# Reworking a nanobody against a class I methyltransferase, one trial at a time

Target, a class I SAM-dependent methyltransferase (the sequence may be one domain of it): MAQDPEKFDSAMATWQEWQDAPWGRLRYTLAEANLVRHLDEGSGGGPLRILDLAGGDGGDALRLAARGHHVTVVDLAPAMLAAAEARAVERGLADRVSCLLSDVHALPAEIADGGFDVVLCHNLLQYVDDVPGTLATALAPLKEGGLFSVMAINRHSAPLNVAVRQLDPAAALVALDGDRLRNEMFDSELTLHTAEEIMPVLGELGCREVRHYGIRSFCDYLTDDARKYDPAYYADLERLELATTARAPYMHTARLFQLTARKGPAS

Starting binder, a 116-residue nanobody: QVQLVESGGGLVQPGGRLRLSCAASGFDISFYGVQWYRQSPGTERELVAAIGISPGRTDYGDSVKGRFTISRDNAKTTVYLEMNSLKPEDTATYYCSAFRDADEYWGRGTQVTVSS

Folding the sequences together gives this model.
Amino acid sequence: MAQDPEKFDSAMATWQEWQDAPWGRLRYTLAEANLVRHLDEGSGGGPLRILDLAGGDGGDALRLAARGHHVTVVDLAPAMLAAAEARAVERGLADRVSCLLSDVHALPAEIADGGFDVVLCHNLLQYVDDVPGTLATALAPLKEGGLFSVMAINRHSAPLNVAVRQLDPAAALVALDGDRLRNEMFDSELTLHTAEEIMPVLGELGCREVRHYGIRSFCDYLTDDARKYDPAYYADLERLELATTARAPYMHTARLFQLTARKGPAS
Amino acid sequence: QVQLVESGGGLVQPGGRLRLSCAASGFDISFYGVQWYRQSPGTERELVAAIGISPGRTDYGDSVKGRFTISRDNAKTTVYLEMNSLKPEDTATYYCSAFRDADEYWGRGTQVTVSS
């Protein structure tokens, strides 16, 4: 949550429309699918307490709340949290979603020591300077044996995305070595990461059972975006994405990577 | 091969009007959110107007509300900024930007000068 709250508020309507597009829907569908395979392993199948760091307008949180879990959404943007609350009410999930206006680096003690079953850190790392420090902070509220999920834009996808969408090998070559993007809509600079850079950090922080998933391994490379709005085509695309999210080599160049891990014993 | 090209700028008297175009080549702008920004020398870039993928999803900076209209023609892969009741304060280089996820494409800008 390094974004300017006022600037972010002015772009809210465009952001929500983006989430409803095929590529936005796939991002949420895949993230949920990958989490679900792990959700019952540590708790015996009961409702889980989930912390969604920089969770925005609740795209992940509402899906998990619909499964019976209790989700706390933390975000720095008041308009995002207001939207998350409104969406929760609209869907009958207000008793399972809590919102907290806070910087993820300055969590209240009751959250930081909260012993959550699951912590999500989705699309936050692009905005931070200290990745190991941020991950350590994100892991602190997670109980021993709890599930951690981190998602970020995959640096490996950049040259492929440029090559396929721009048909420009010179631009793709430049993208091959780039690790930063400027995002004028949100007045922010994004740092691109790779799964192989983040996995050792999770290991150094005591995480175990790290799993790597690709988010949109095919969608962004299929350039006929109009077809994605056709329900039959979308259904086939969704099935393809679900089939390849955990499948090498396809996951390695997906638009985003998602890593799940279990918090190890305190040392 | 990917380009956004702004056109339609120029010199106009106060109270006049201009229509800026942002034409895309090498990609289908219809599936991108689009914003117009402006910048005068020595100032920071200012968001002027934004349009979503869906028709009618628009937003405007306070200084241009009621005077400027953003629109899109997806068949022509072009986004427009209709500027009415122009003031000297509207003098700037105007840029269009197409945004999707973390990808941004920018044009080189078109100059608008409002003076008598």
């Amino acid at each position: 949550m390094a974004q300017d709250p006022e600037k972010f508020d002015s772009a809210m309507a465009t952001w929500q429309e983006w989430q409803d597009a095929p590529w936005g829907r796939l991002r949420y569908t895949l993230a949920e699918a990958n989490l679900v395979r792990h959700l019952d392993e540590g708790s015996g199948g009961g409702p889980l307490r989930i912390l969604d760091l920089a969770g925005g307008d609740g795209g992940d949180a509402l899906r998990l709340a619909a499964r019976g879990h209790h989700v706390t959404v933390v975000d720095l943007a008041p308009a995002m949290l207001a939207a998350a609350e409104a969406r929760a009410v609209e869907r009958g999930l207000a008793d399972r979603v809590s919102c907290l206006l806070s910087d993820v680096h300055a969590l209240p003690a009751e959250i930081a020591d909260g012993g959550f079953d699951v912590v999500l850190c989705h699309n936050l790392l692009q905005y931070v300077d200290d990745v190991p420090g941020t991950l350590a902070t994100a892991l602190a509220p997670l109980k021993e044996g709890g599930l951690f999920s981190v998602m970020a834009i995959n640096r490996h996808s950049a040259p492929l995305n440029v090559a396929v969408r721009q048909l420009d090998p010179a631009a793709a070559l430049v993208a091959l070595d780039g690790d930063r993007l400027r995002n004028e809509m949100f007045d922010s600079e994004l740092t691109l990461h790779t799964a192989e850079e983040i996995m050792p950090v999770l290991g150094e922080l005591g995480c175990r059972e790290v799993r790597h998933y690709g988010i949109r391994s095919f969608c962004d490379y299929l350039t006929d975006d109009a077809r994605k709005y056709d329900p039959a085509y979308y259904a086939d695309l969704e099935r393809l994405e679900l089939a390849t999210t955990a499948r090498a080599p396809y996951m390695h160049t997906a638009r985003l990577f998602q890593l799940t891990a279990r918090k190890g014993p305190a040392s | 091969q990917v380009q956004l090209v702004e056109s339609g700028g120029g010199l106009v008297q106060p109270g006049g009007r201009l229509r800026l175009s942002c034409a895309a080549s090498g990609f289908d702008i219809s599936f991108y959110g689009v914003q117009w920004y402006r910048q005068s020398p020595g100032t920071e870039r200012e968001l002027v107007a934004a349009i979503g993928i869906s028709p009618g999803r628009t937003d405007y900076g306070d200084s241009v509300k009621g005077r400027f209209t953003i629109s899109r023609d997806n068949a022509k892969t072009t986004v427009y900024l209709e500027m009415n009741s122009l003031k000297p304060e509207d003098t700037a280089t105007y840029y269009c930007s197409a945004f999707r996820d973390a990808d941004e494409y920018w044009g080189r800008g078109t100059q608008v000068t409002v003076s008598s």

Numbering is sequential along each chain, so the nanobody numbers are not Kabat or IMGT. Every structure and every binding result below comes out of a model; nothing here was measured at the bench.

The site on the target is mixed. It has aromatic residues (Trp18, Trp23, Tyr229), acids (Glu17, Asp220, Asp225) and bases (Arg165, Arg216, Arg255), so both greasy and charged side chains have possible partners.

In the starting model, the binder's CDR3 meets much of this. Its Arg100 lies against target Trp23 and forms a salt bridge with Asp225. Its Asp101 sits on Trp18 and pairs with Arg216, while its Asp103 pairs with Arg255 and hydrogen-bonds to Asn161. From CDR1, binder Phe31 covers Trp23, Asp225, Ala226 and Tyr229. In CDR2, Ile53 and Ser54 meet target Glu17, and Arg57 reaches the backbone of Ala13.

Each trial changes the template, meaning the best design so far. If a variant is predicted to bind better, it becomes the new template.

## 1. A50R + R57N

In this model, A50R + R57N appears to leave the binder better at binding the target, so both mutations go into the template. Both positions are in CDR2. Ala50 had no lasting contact with the target, and Arg50 makes only light ones, near Ser10, Ala11, Thr14 and Met185. At 57, the arginine's hydrogen bond to the backbone of Ala13 gives way to an asparagine that hydrogen-bonds to Thr14 and Glu17. A compact polar side chain plausibly suits that polar patch, but the mutations came together and can't be credited separately.

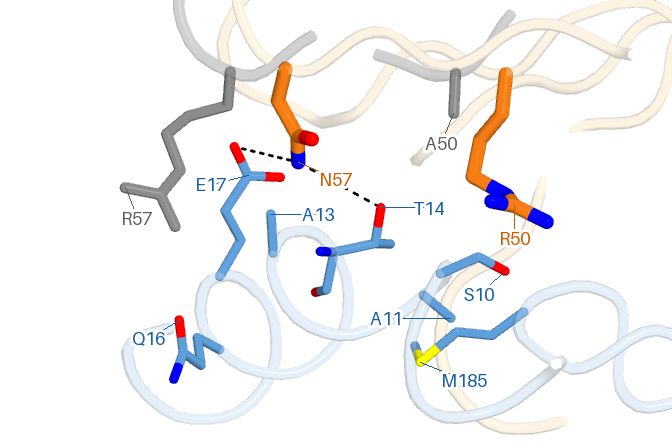
Close-up of R57N and A50R near target residues Ser10, Ala13, Thr14, Glu17 and Met185, with the old side chains in gray, the new ones in orange and the target's residues in blue. The close-ups each come from a single predicted structure, whose polar contacts are dashed; the text counts only contacts that most of the models share.

## 2. F31Y + R100Y

Entry: F31Y + R100Y, binder against the target, is predicted to be a large regression from the running best. The template stays put. Phe31 (CDR1) covers Trp23, Asp225, Ala226 and Tyr229 on the target, and Arg100 (CDR3) lies on Trp23 while pairing with Asp225. The model can't place the variant reliably, so there are no new contacts to read. Tyrosine keeps an aromatic ring at 31, but at 100 it gives up the positive charge that answers Asp225. That loss is a likely contributor, though the pair doesn't isolate it.

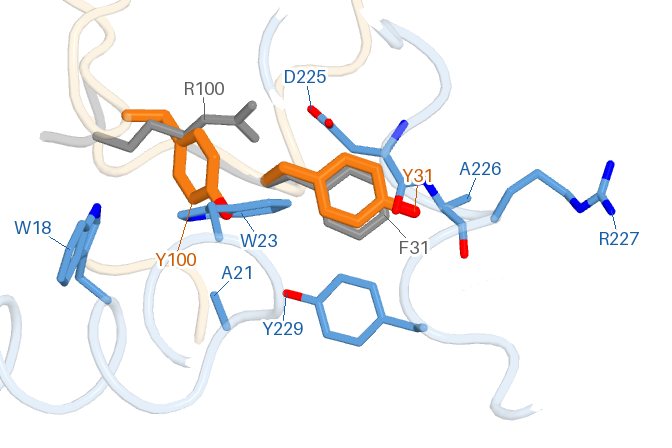
Close-up of R100Y and F31Y, with the variant laid onto the earlier design's pose, near target residues Trp18, Trp23, Asp225, Ala226 and Tyr229.

## 3. Y32W + R50N

The Y32W + R50N variant: no gain, no loss, as far as the prediction goes, and the template is unchanged. Tyr32 (CDR1) hydrogen-bonds to target Arg165, and Trp32 has no lasting contact. Asn50 (CDR2), on the other hand, gains a hydrogen bond to Thr14 where Arg50 only grazed its neighbors. One polar contact goes and another arrives, which may be why the total hardly moves. It also suggests that arginine isn't strictly required at 50.

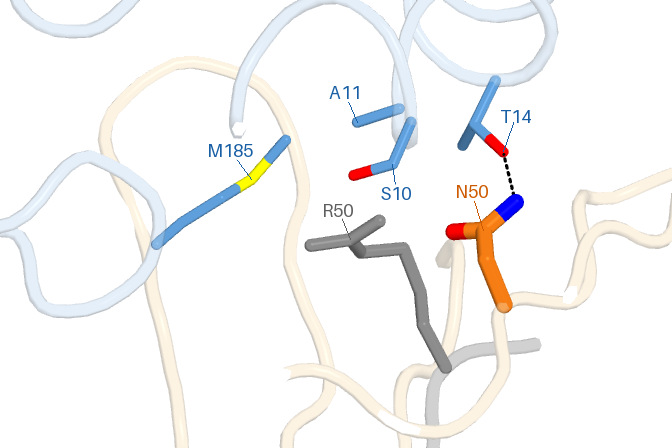
Close-up of R50N near target residues Ser10, Ala11, Thr14 and Met185.

## 4. G52E + D103R

In this model, G52E + D103R appears to leave the binder much worse at binding the target, and the template carries on as it was. Gly52 (CDR2) lightly touches Thr14 and Glu17, while Asp103 (CDR3) forms a salt bridge with Arg255. The variant has no trustworthy placement. Both mutations look poor on charge: glutamate would arrive beside the target's Glu17, and arginine would face Arg255 in place of its acidic partner. Either could be responsible.

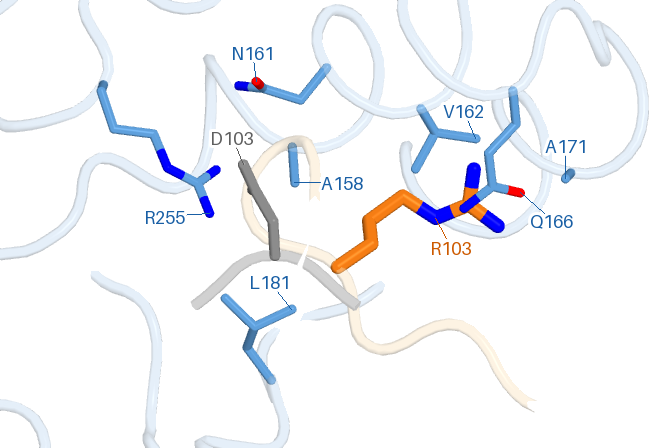
Close-up of D103R, with the variant laid onto the earlier design's pose, near target residues Asn161, Gln166, Leu181 and Arg255.

## 5. R100Y + Y105L

Entry: R100Y + Y105L, binder against the target, is modelled as a large regression from the running best. Nothing is carried forward. Both residues are in CDR3. Arg100 has its salt bridge to Asp225, and Tyr105 hydrogen-bonds to the backbone of Arg165 and rests on Arg165 and Gln166. Leucine can't make a side-chain hydrogen bond, and tyrosine at 100 has no charge to offer Asp225. The interface is again unresolved in the model, and the two losses can't be separated.

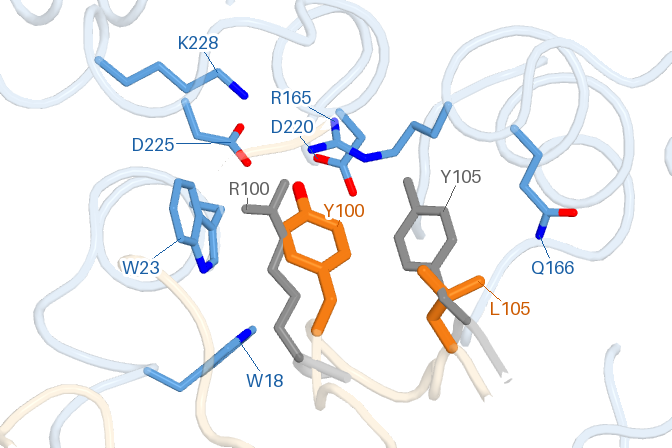
Close-up of R100Y and Y105L near target residues Trp23, Arg165, Gln166, Asp225 and Lys228.

## 6. I53P + D101G

The I53P + D101G variant: drop; it is predicted to bind the target much worse. The template still has Ile53 and Asp101. Ile53 (CDR2) uses its own backbone to hydrogen-bond to Glu17. Asp101 (CDR3) sits on Trp18 and forms salt bridges with Arg216 and Arg255, although Asp220 is an unfriendly acidic neighbor. Glycine removes that whole side chain, and proline stiffens the backbone where the backbone itself makes the contact. Both are plausible causes, and no dependable model of the variant exists to choose between them.

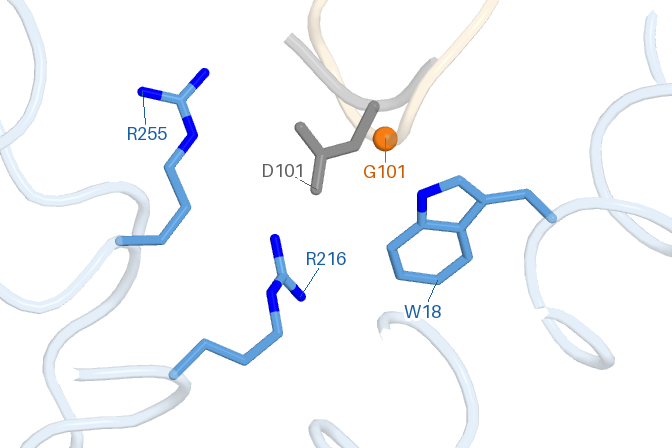
Close-up of D101G near target residues Trp18, Arg216 and Arg255.

## 7. G52L + I53P

In this model, G52L + I53P appears to leave the binder much worse at binding the target, so the template holds. These are CDR2 neighbors beside Glu17: Gly52 brushes Thr14 and Glu17, and Ile53 makes its backbone hydrogen bond to Glu17. Leucine puts greasy bulk next to an acid, and proline again restricts the backbone. With the new pose unresolved, the share of each mutation is unknown.

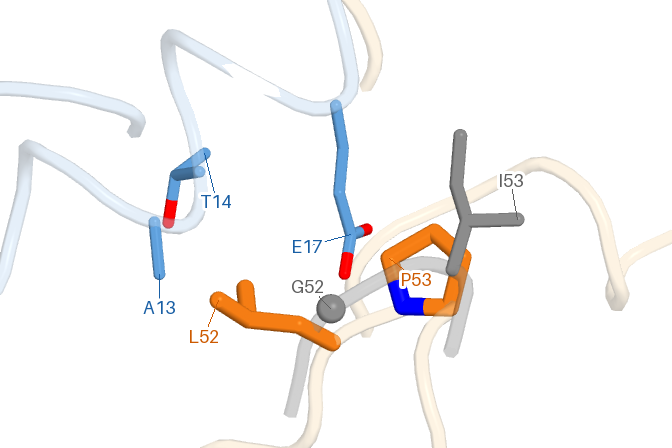
Close-up of G52L and I53P near target residues Ala13, Thr14 and Glu17.

## 8. Y32F + D101I

Entry: Y32F + D101I, binder against the target, is predicted to be a large regression from the running best. The template is not updated. Phenylalanine lacks the hydroxyl of Tyr32, which hydrogen-bonds to Arg165. Isoleucine replaces Asp101 and its salt bridges to Arg216 and Arg255 with a greasy side chain that has neither charge nor an aromatic ring. Those losses may matter, but the model gives no reliable view of what replaces them.

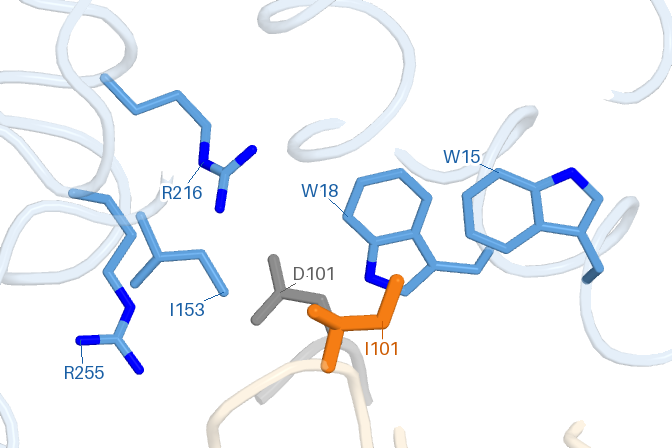
Close-up of D101I near target residues Trp15, Trp18, Ile153, Arg216 and Arg255.

## 9. D59Y

The D59Y variant: keeper; it is predicted to bind the target better, and Tyr59 joins the template. This is a single mutation, so the result belongs to it. Asp59 (CDR2) only grazed Ser10. Tyr59 hydrogen-bonds to Asp4 and lies against Asp4, Glu6 and Lys7. The likely reason is that an acid near two target acids has become a larger, neutral aromatic. Nearby, Asn57 trades its hydrogen bond to Glu17 for one to Ser10.

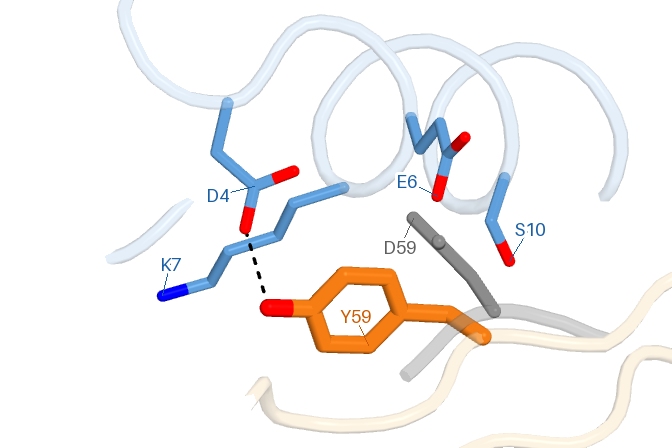
Close-up of D59Y near target residues Asp4, Glu6, Lys7 and Ser10.

## 10. G52Q + Y105L

In this model, G52Q + Y105L appears to leave the binder much worse at binding the target, and the template from trial 9 stays. Gly52 touches Thr14 and Glu17 lightly. Tyr105 hydrogen-bonds to the backbone of Arg165 and rests on Gln166, and leucine can't replace that hydrogen bond. Y105L has now been in two failed pairs, with a different partner each time. That is suggestive, not proof, since the longer side chain at 52 could also be to blame.

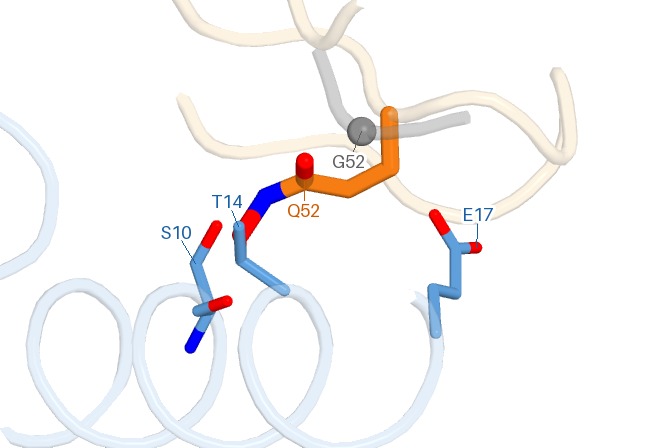
Close-up of G52Q near target residues Ser10, Thr14 and Glu17.

## 11. D101W + E104S

Entry: D101W + E104S, binder against the target, is predicted to be an improvement on the running best. Both CDR3 mutations enter the template. Asp101 had a salt bridge to Arg216. Trp101 gives that up and lies against Trp18, Ile153 and Leu256, a greasy set that a broad aromatic should suit. Glu104 sat close to Glu184, acid beside acid, and Ser104 removes that clash of charge while making only light contact. Either change could account for the gain.

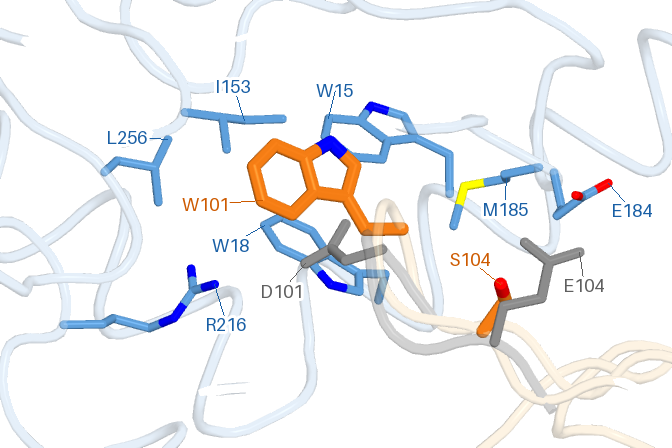
Close-up of D101W and E104S near target residues Trp18, Ile153, Glu184, Arg216 and Leu256.

## 12. F99T + D103N

The F99T + D103N variant: drop; it is predicted to bind the target much worse, and the template keeps Phe99 and Asp103. In CDR3, Phe99 covers Thr14, Glu184 and Met185. Asp103 hydrogen-bonds to Asn161 and pairs with Arg255, despite having Asp220 nearby. Threonine is smaller and has no ring. Asparagine stays polar but loses the charge that matches Arg255. The variant's pose is unresolved, so the damage can't be divided between them.

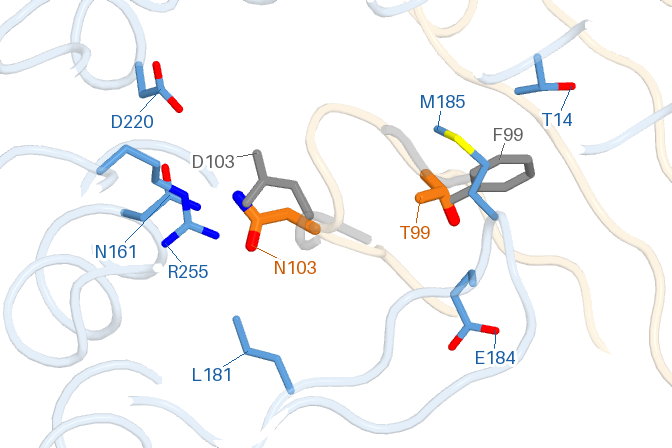
Close-up of F99T and D103N, with the variant laid onto the earlier design's pose, near target residues Thr14, Asn161, Met185, Asp220 and Arg255.

## 13. G52S

In this model, G52S appears to leave the binder no better or worse at binding the target, so Gly52 remains in the template. Ser52 does find contacts, resting on Thr14 and hydrogen-bonding to Glu17, and Ser54 gains a hydrogen bond to Glu17 as well. Meanwhile Asn57 loses its hydrogen bonds to Ser10 and Thr14. The gains and losses may roughly cancel.

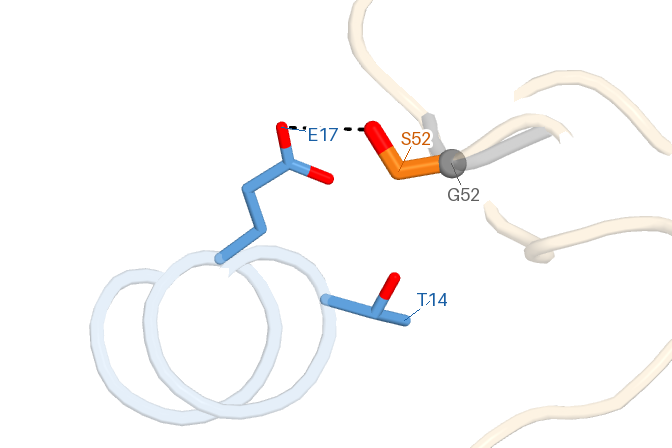
Close-up of G52S near target residues Thr14 and Glu17.

## 14. G52S + A102L

Entry: G52S + A102L, binder against the target, is predicted to bring no change from the running best. The template is kept. Ser52 behaves as it did alone, and Asn57 again loses its two hydrogen bonds. In CDR3, Ala102 only skims the target, whereas Leu102 settles against Ile153, Leu181 and Arg255, and its backbone hydrogen-bonds to Arg255. The contacts don't explain why this extra greasy surface fails to show up as a predicted gain.

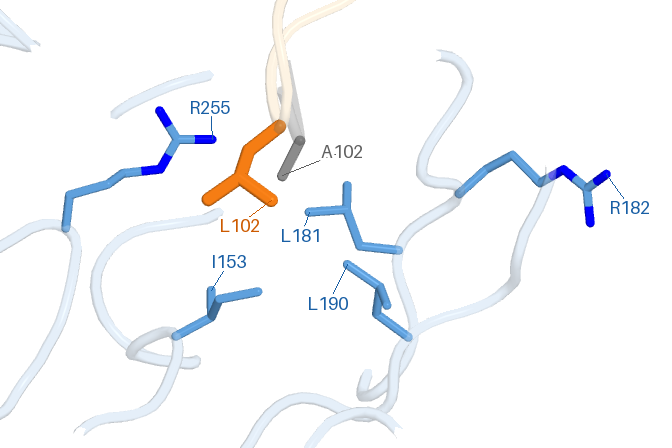
Close-up of A102L near target residues Ile153, Leu181, Arg182, Leu190 and Arg255.

## 15. G52S + G56S

The G52S + G56S variant: no gain, no loss in the prediction, and both glycines stay in the template. Ser52 again rests on Thr14 and hydrogen-bonds to Glu17. Position 56, also in CDR2, has no lasting contact with the target as glycine or as serine, which fits with its mutation having little visible effect.

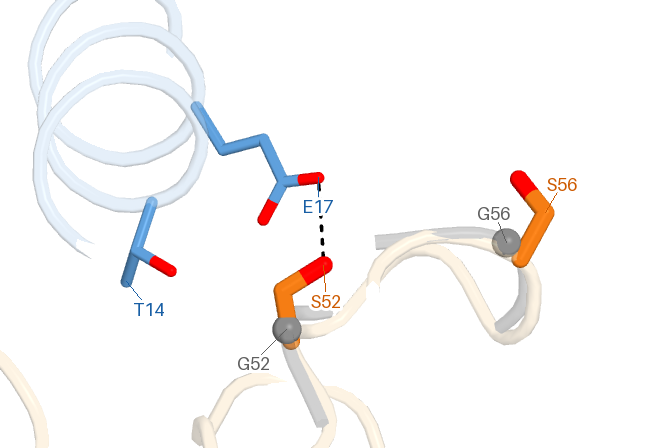
Close-up of G52S and G56S near target residues Thr14 and Glu17.

## 16. S97T + D103V

In this model, S97T + D103V appears to leave the binder worse at binding the target, and the template is untouched. Both are in CDR3. Position 97 grazes Glu184 before and after. At 103 the change is bigger: valine rests on Glu184, and the hydrogen bond to Asn161 and the salt bridge to Arg255 are gone. Trp101 also shifts its contacts, gaining Asn183 and losing Leu256. Losing the charge at 103 is the likelier cause, though S97T was never tested alone.

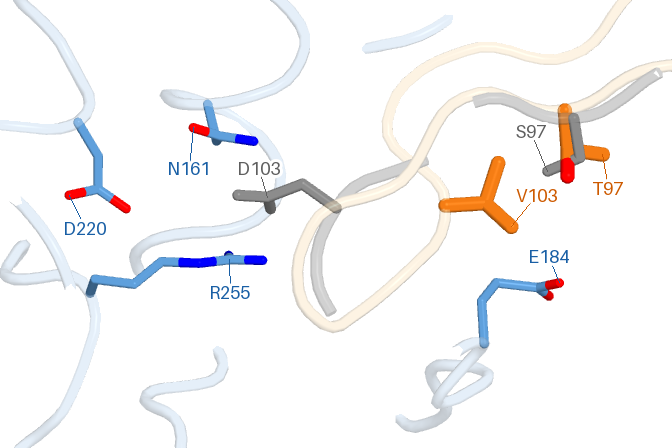
Close-up of D103V and S97T near target residues Asn161, Glu184, Asp220 and Arg255.

## 17. Y32S + S97N

Entry: Y32S + S97N, binder against the target, is predicted to be a regression from the running best. The template doesn't change. Tyr32 by now only skims Arg165 and Asp225, and Ser32 has no lasting contact at all. Asn97 still just grazes Glu184, as serine did. Losing the aromatic bulk at 32 may contribute, but such small contact changes don't really explain the result.

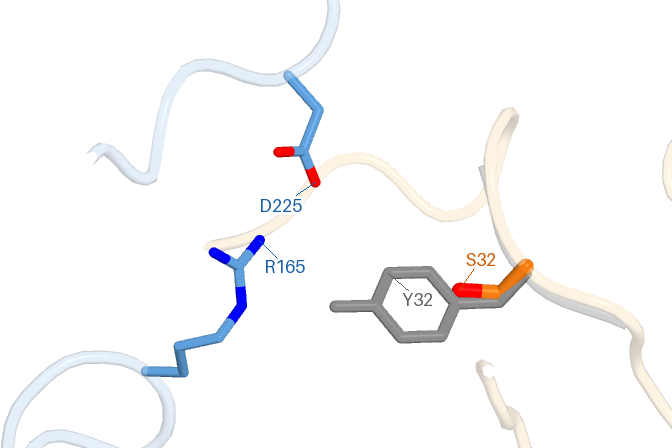
Close-up of Y32S near target residues Arg165 and Asp225.

## The final design

The best design is the one from trial 11. It carries A50R, R57N, D59Y, D101W and E104S, and is predicted to bind far better than the starting nanobody, with moderate confidence in the modelled interface.

Final binder: QVQLVESGGGLVQPGGRLRLSCAASGFDISFYGVQWYRQSPGTERELVARIGISPGNTYYGDSVKGRFTISRDNAKTTVYLEMNSLKPEDTATYYCSAFRWADSYWGRGTQVTVSS

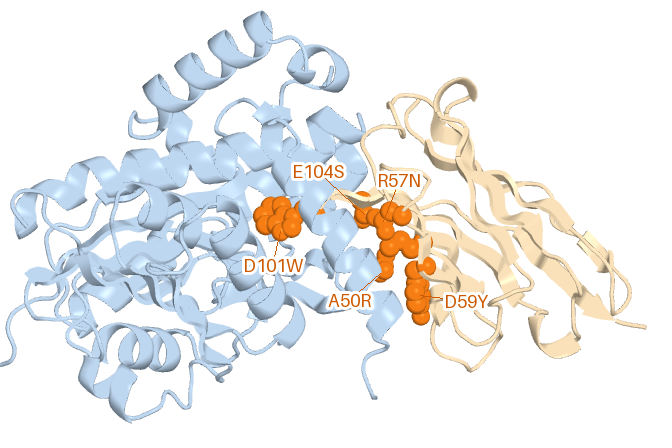
The whole final complex, with the target in pale blue, the binder in pale orange and the side chains that differ from the start as orange spheres.

## What this target wants from a binder

The predictions favor matching each part of the site separately. In CDR3, keep an acid at 103 for Arg255 and Asn161: arginine, asparagine and valine all came out worse, though always with a second mutation. Keep arginine at 100 for Asp225, and tyrosine at 105 for the backbone of Arg165. Both look important, but neither replacement was tested alone. Phe99 seems worth keeping for its aromatic bulk, on the evidence of one paired trial.

Position 101 favors a large aromatic against Trp18, Ile153 and Leu256. Glycine and isoleucine did badly there and tryptophan did well, again always in pairs. At 104, a small neutral residue avoids putting an acid beside Glu184.

In CDR2, the clearest lesson is tyrosine at 59, which improved the prediction by itself near Asp4, Glu6 and Lys7. A small polar residue at 57 suits Ser10, Thr14 and Glu17. Position 50 seems flexible. Position 52 accepts serine without benefit, while glutamate, leucine and glutamine appeared only in failing pairs. Avoid proline at 53, where the backbone meets Glu17; both of its pairs failed badly.

In CDR1, Phe31 covers the Trp23 and Tyr229 patch, and its one replacement was in a failing pair. An aromatic at 32 looks sensible but unproven: tryptophan was neutral, while phenylalanine and serine fell in losing pairs.

Overall, avoid placing acids beside the target's acids, avoid dropping a charge that has an opposite partner, and don't assume that added contacts mean better predicted binding.